Interviewer: How does a binder grip a patch of small side chains and exposed backbone, with only a few large hydrophobic groups and charges? That is the problem posed by this site on ThiS, a sulfur carrier protein from Vibrionaceae.

The target sequence is: MSTIALMVNDKAMDVPPGISLHALLEQLAMPLQATAVAVNEEIVSRPSWETTVLSDGDRIALFQAIAGG

The starting minibinder, 92 residues long, is: SNYPPGTLPIRLPASGRIIELPIDTDSLDEAMRLAERLIHEKMKLLPTADEKMELVAQAHLRFKKRYGGKKEDLRKLDRHFQRLFTEAANSQ

Co-folded model of the target and the binder:
Amino acid sequence: MSTIALMVNDKAMDVPPGISLHALLEQLAMPLQATAVAVNEEIVSRPSWETTVLSDGDRIALFQAIAGG
Amino acid sequence: SNYPPGTLPIRLPASGRIIELPIDTDSLDEAMRLAERLIHEKMKLLPTADEKMELVAQAHLRFKKRYGGKKEDLRKLDRHFQRLFTEAANSQ
């Protein structure tokens, strides 16, 4: 299997198996300072992003500050 | 939503800290007003923007479970907590 499927803010997204949460955020070009992220309804703290490996079917919720307020 | 009325416990994964939000109402509008006040009070006690963002994001998820049965209510929750999240992120 060459990809896994995630649900990112309720949209399906195909990514490589073994992708880390940090790598996912980089792929999405997220501004990391003003972002929080949950995997399956649990917030993952920033120090854990590089070591959190995503699995097929994981649900990712992204929380991002709105520029210009 | 499966949460009973009363306190919403929120675990902040960066520190392991537990923040309790005493929200005891069936009214979404009242719950959102109360959540805003309590979150602002608790944010003053948190040392980093990361912990403030974790508080707001986790509260948002818990509110969606407790109050988010209707699409209109989910939109209200999303707008309300988006504003709070932006405040937390800008509080450096």
């Amino acid at each position: 299997m060459s990809t896994i499927a995630l649900m990112v803010n309720d949209k399906a997204m195909d990514v490589p198996p073994g992708i880390s949460l940090h790598a996912l955020l980089e792929q999405l070009a997220m501004p990391l300072q003003a972002t929080a992220v949950a995997v399956n309804e649990e917030i993952v703290s920033r120090p854990s992003w590089e070591t959190t490996v995503l699995s097929d079917g994981d649900r990712i919720a992204l929380f991002q500050a709105i520029a210009g307020g | 939503s499966n949460y009973p009325p009363g306190t919403l416990p929120i675990r902040l994964p960066a520190s392991g800290r537990i923040i309790e939000l005493p929200i005891d109402t069936d009214s979404l509008d009242e719950a959102m007003r109360l959540a805003e006040r309590l979150i602002h009070e608790k944010m003053k006690l948190l040392p980093t923007a990361d912990e403030k963002m974790e508080l707001v994001a986790q509260a948002h998820l818990r509110f969606k479970k407790r109050y988010g049965g209707k699409k209109e209510d989910l939109r209200k929750l999303d707008r309300h907590f988006q504003r709070l999240f932006t405040e937390a992120a800008n509080s450096q």

Designer: Every structure and binding outcome here comes from prediction, not measurement. The binder's second and third helices meet the target around its strand residue Phe63, while a binder loop rests against target Ile43 and Ser45.

Interviewer: How would you classify the binder mutant Q58G+T86N?

Designer: As affinity-enhancing in the prediction, so it becomes the working design. In helix 2, Gly58 gives up most of glutamine's contact with target Ile43. In helix 3, Asn86 keeps threonine's hydrogen bond to the target's Ile66 backbone but loses its packing against Ala65. These contacts don't explain the gain.

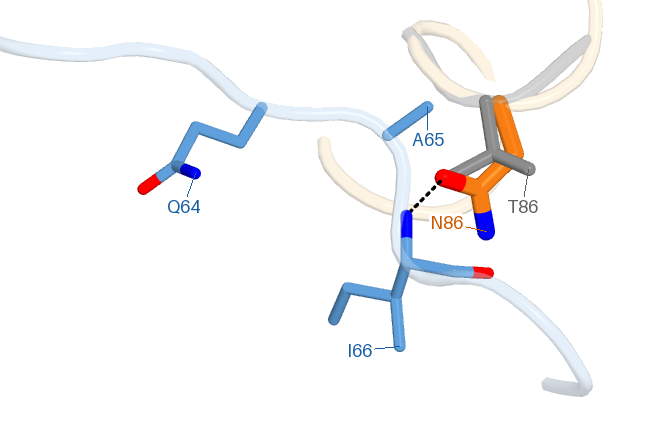
T86N beside target Gln64, Ala65 and Ile66, with the old side chain gray, the new one orange and target residues blue. Dashes in these pictures mark polar contacts in a single prediction; the description keeps to bonds found in a majority of the models.

Interviewer: How would binding shift with P13K+F85M?

Designer: It is predicted to weaken. Binder Phe85 spans target Thr35, Ala36, Phe63, Gln64 and Ala65, whereas methionine reaches only Phe63 and Ala65. Lys13 merely grazes target Ile43 and Ser45, where proline nestles. New hydrogen bonds to target Ser45 apparently cannot compensate.

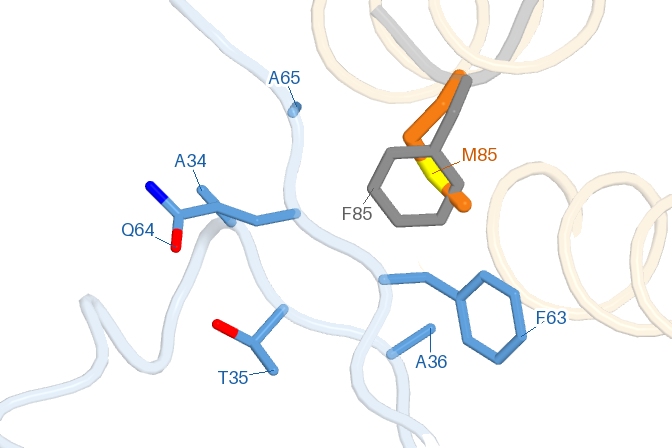
F85M among target Thr35, Ala36, Phe63 and Ala65.

Interviewer: Suppose A14S+F85Y goes in. What happens?

Designer: Predicted binding stays about level, so neither mutation is kept. Tyr85 retains most of the ring's packing, loses target Thr35, and hydrogen-bonds to the target backbone at Ala34, Ala36 and Phe63. Those bonds may only repay the cost of stripping water from the hydroxyl. Binder Ser14, like alanine, just brushes target Ser45.

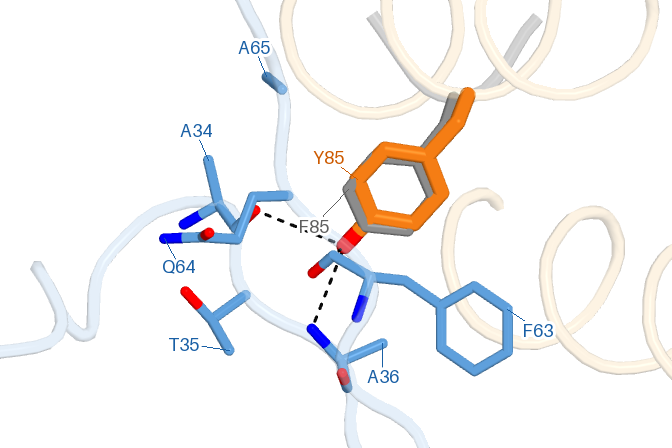
F85Y with target Ala34, Ala36 and Phe63.

Interviewer: Would M53F+K65Q be preferred over the working design?

Designer: No, neither is predicted to bind better. In helix 2, Phe53 lies against target Ala34 as methionine does, and Gln65 replaces lysine's salt bridge to target Glu41 with a hydrogen bond. That charge pairing seems dispensable.

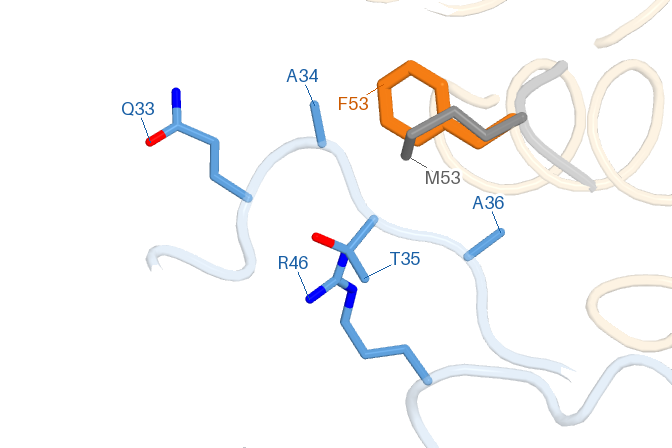
M53F near target Gln33, Ala34 and Arg46.

Interviewer: Does P13Q+A57G damage the interface?

Designer: Yes, modelled binding suffers. Gln13 loosens the loop's hold on target Ile43 and Ser45, and Gly57 lacks the methyl group that meets target Phe63. Both mutations also add backbone flexibility, so either could be responsible.

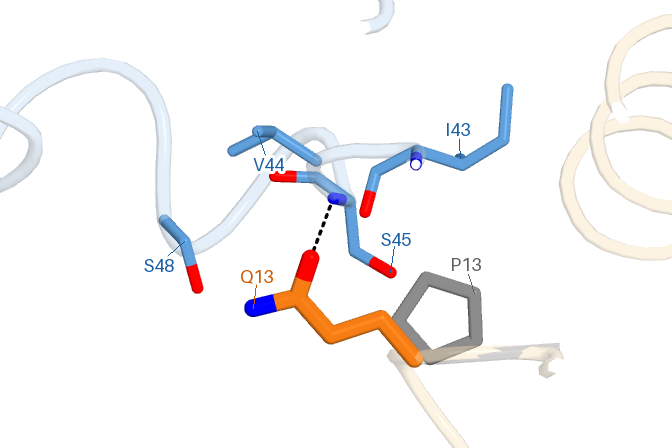
P13Q beside target Ile43, Val44 and Ser45.

Interviewer: Is A49K+R62A affinity-enhancing, affinity-reducing or neutral?

Designer: Affinity-enhancing, by prediction, and both mutations join the working design. Ala49 in helix 2 has no lasting target contact, but the longer lysine donates a hydrogen bond to the backbone of target Gln33. Binder position 62 engages the target neither before nor after. The new bond is a plausible cause, though an indirect contribution from R62A remains possible.

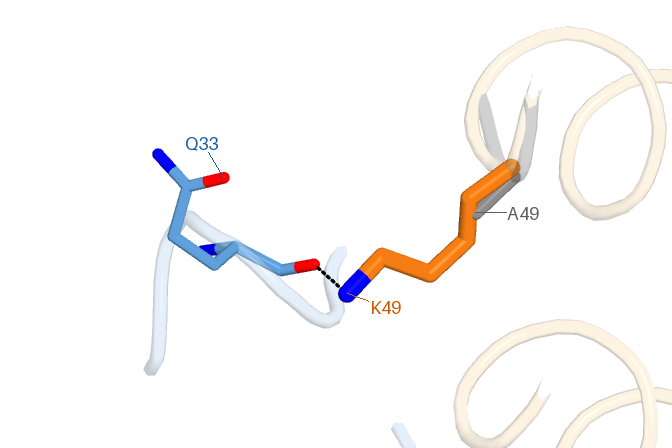
A49K next to target Gln33.

Interviewer: Which way would binding move with A57R+N86M?

Designer: It is expected to weaken sharply. The complex has no reliable predicted arrangement, so the new contacts are unknown. Arginine may be too large where Ala57 meets target Phe63, and methionine's side chain cannot replace asparagine's as a hydrogen-bonding partner near target Ile66.

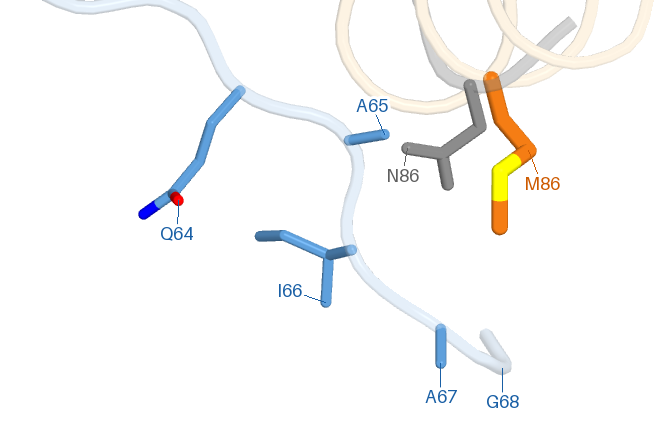
N86M laid onto the earlier design's pose, near target Ala65, Ile66 and Ala67.

Interviewer: What happens on introducing M53Q+F85V?

Designer: Computed binding decreases. Gln53 trades packing against target Ala34 for a hydrogen bond to target Arg46. The short, branched Val85 keeps target Phe63 and Gln64 but misses Thr35, Ala36 and Ala65. The added polar contact probably cannot repay the lost packing.

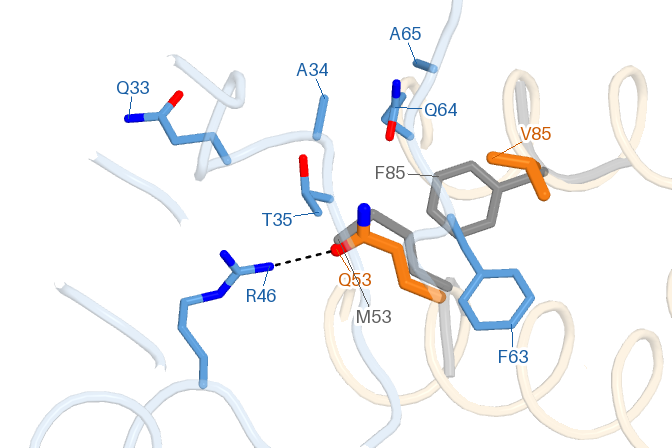
M53Q+F85V with target Ala34, Arg46, Phe63 and Gln64.

Interviewer: Would you choose M53S+Q82W over the working design?

Designer: No, the working design is predicted to bind far better. Binder Gln82 hydrogen-bonds to the target's Gln64 backbone and leans on Ile66; tryptophan abandons both for target Phe63. Ser53 lets go of target Ala34, and binder Lys49 loses its hydrogen bond. Bulk seems a poor substitute for these specific contacts.

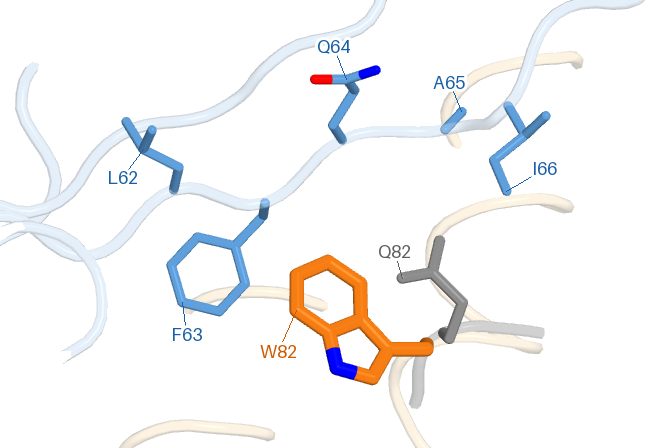
Q82W beside target Phe63, Gln64 and Ile66.

Interviewer: Does E54H+A89L harm binding?

Designer: Yes, severely in the prediction. Each new side chain touches more: His54 adds target Ser45 to Ile43, and Leu89 in helix 3 adds target Ala65 to Ala34. Yet binder Lys49, Met53 and Phe85 lose target Gln33, Ala34 and Thr35, respectively. The bulkier residues may wedge the helices away from that stretch.

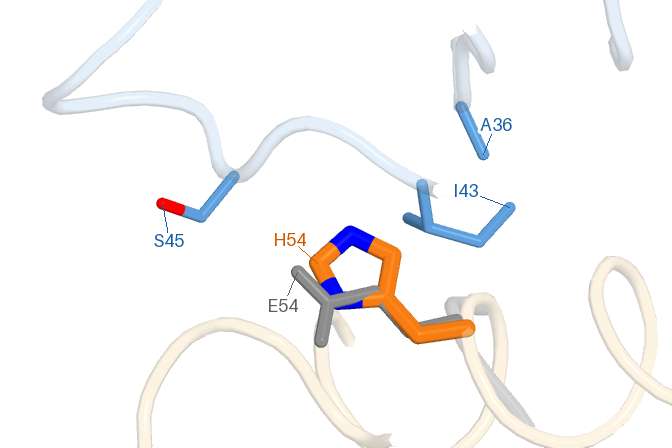
E54H near target Ala36, Ile43 and Ser45.

Interviewer: Where does P13Y+N86V fall?

Designer: It is predicted to be strongly affinity-reducing. Tyr13 keeps target Ile43 but loses Ser45. Val86 touches target Ala65 and forfeits the hydrogen bond to Ile66, while binder Gln82 also slips off Ile66. This suggests that position 86 needs a polar group, although the loop mutation may share the blame.

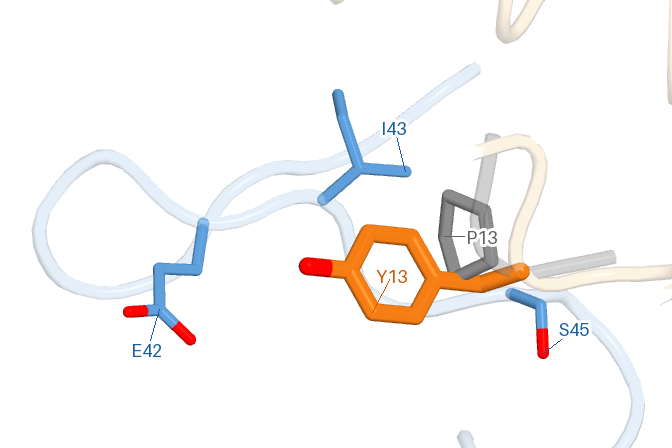
P13Y beside target Glu42, Ile43 and Ser45.

Interviewer: How would binding respond to L61A+F85L?

Designer: It is expected to weaken greatly. Binder Leu61 covers target Glu41 and Phe63, while alanine scarcely reaches Phe63. Leu85 holds target Phe63 through Ala65 but loses Thr35 and Ala36. Trimming both helices probably unseats the binder, since its Lys49, Gln82 and Ala89 lose contacts too.

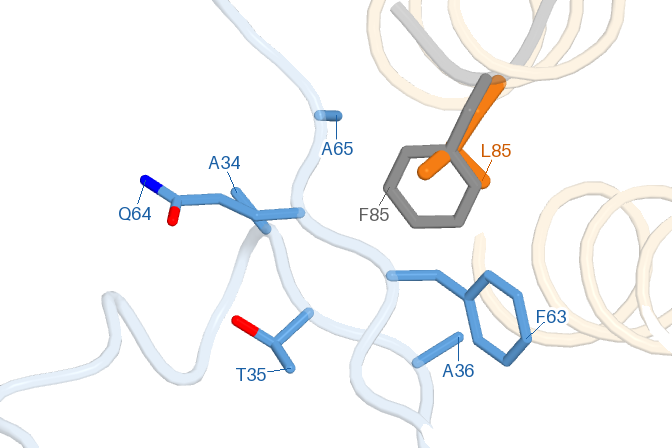
F85L among target Thr35, Ala36, Phe63 and Ala65.

Interviewer: And if the binder takes on P13K+A14G?

Designer: Predicted binding decreases. Proline's packing gives way to a rearranged loop: binder Lys13 and Arg11 form backbone hydrogen bonds with target Ile43, Lys13 meets target Val44, and Gly14 leaves target Ser45. Binder Ala89 also loses target Ala34. Ordering a more flexible loop may cost more than the new bonds return.

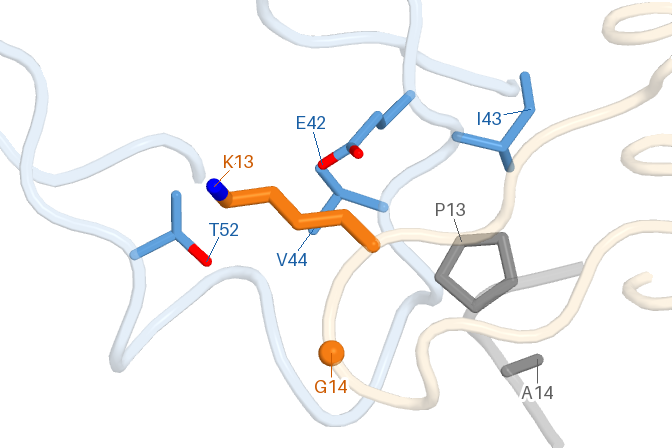
P13K+A14G near target Glu42, Ile43 and Val44, with the old binder laid onto the new pose.

Interviewer: Is G58A+Q82N preferable for engaging the target?

Designer: No, the working design has better predicted binding. Asn82 keeps glutamine's amide but is one carbon shorter, and loses target Gln64 and Ile66, suggesting that reach matters. Ala58, like glycine, only skims target Ile43, though binder Pro13 now loses target Ser45.

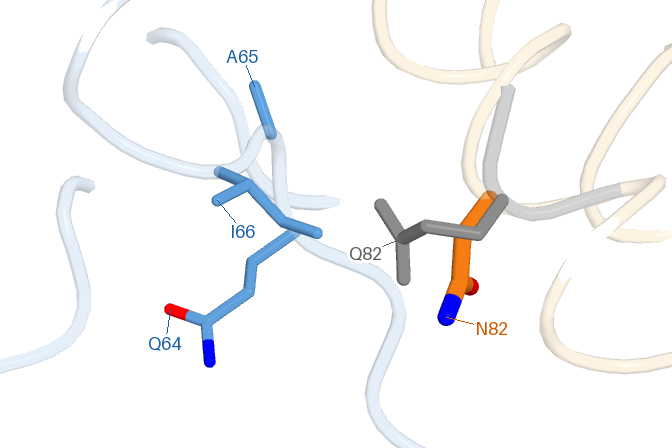
Q82N with target Gln64, Ala65 and Ile66.

Interviewer: Can you tell whether K49G+E54Q damages the interface?

Designer: Yes, binding is expected to suffer. Gly49 loses the hydrogen bond to target Gln33, while Gln54 rests on target Ile43 as glutamate does. That fits a useful role for Lys49, but glycine may also destabilize the helix, and the charge at position 54 could matter.

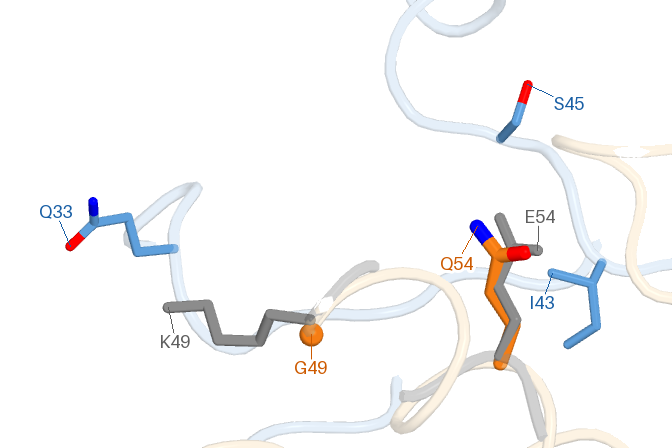
K49G+E54Q with target Gln33, Ile43 and Ser45.

Interviewer: How would you classify A14T+M53W?

Designer: As affinity-reducing in the model. Thr14 remains marginal at target Ser45. Trp53 extends from target Ala34 onto Gln33, but binder Lys49 loses its bond there and binder Ala89 loses Ala34. The large indole may crowd out its neighbours.

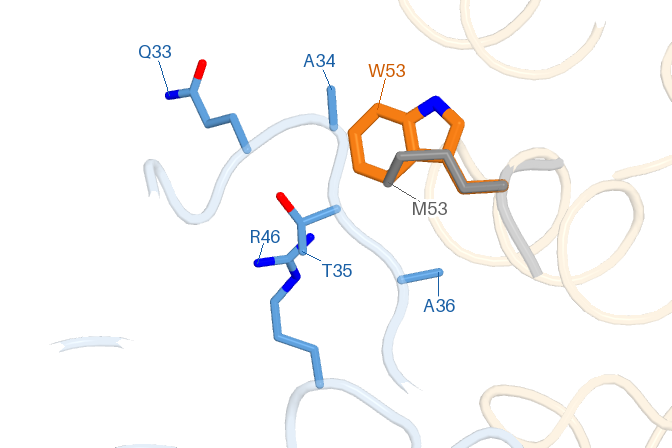
M53W beside target Gln33, Ala34 and Thr35.

Interviewer: What shift would E54D+L61A bring?

Designer: A large predicted weakening. Asp54 still meets target Ile43, but Ala61 loses target Glu41 and Phe63, and binder Lys49 and Ala89 lose their contacts. Both mutants containing L61A fare far worse, which points to the leucine without isolating it.

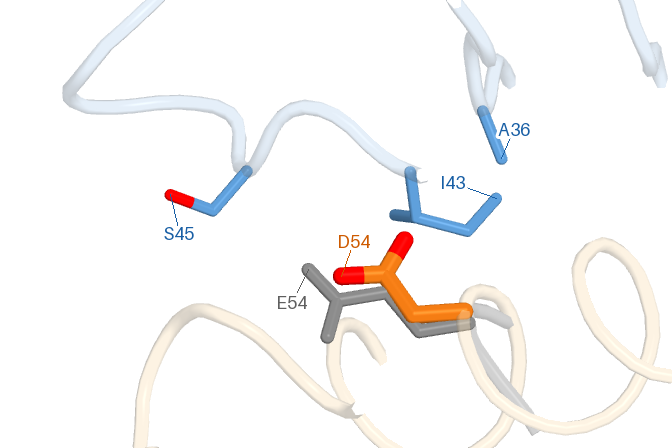
E54D near target Ala36, Ile43 and Ser45.

Interviewer: Which design comes out best overall?

Designer: The one carrying A49K+Q58G+R62A+T86N. It has a confidently modelled interface and is predicted to bind far better than the start.

Its sequence is: SNYPPGTLPIRLPASGRIIELPIDTDSLDEAMRLAERLIHEKMKLLPTKDEKMELVAGAHLAFKKRYGGKKEDLRKLDRHFQRLFNEAANSQ

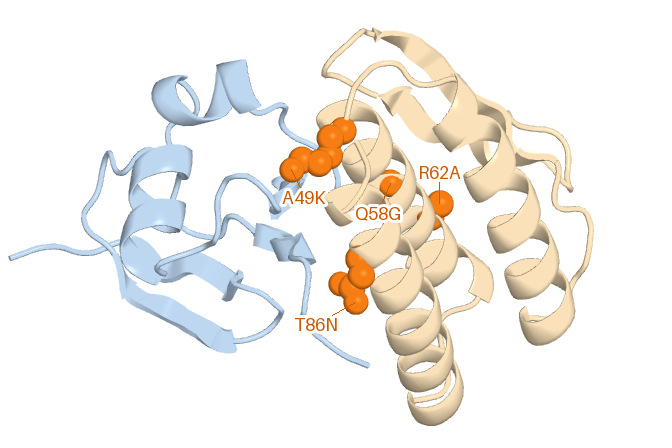
The whole final complex, with the target pale blue, the binder pale orange and side chains that differ from the start as orange spheres.

Interviewer: So what does this target want from a binder?

Designer: The predictions favor a close-fitting core around target Phe63: an aromatic ring at binder position 85, leucine's bulk at 61 and a small alanine at 57, with His60 alongside. Around that core, they favor polar side chains that reach the target backbone, with binder Lys49, Gln82 and Asn86 bonding to target Gln33, Gln64 and Ile66, respectively. Binder Pro13 and Glu54 cover target Ile43, while Met53 and Ala89 cover target Ala34. Binder Asp50 pairs with target Arg46, though its value is untested.

Because the mutations come in pairs, individual roles remain inferences. Still, the predictions argue against shrinking the core, replacing the loop proline, removing backbone hydrogen bonds, or forcing bulky residues into positions 57, 82 and 89.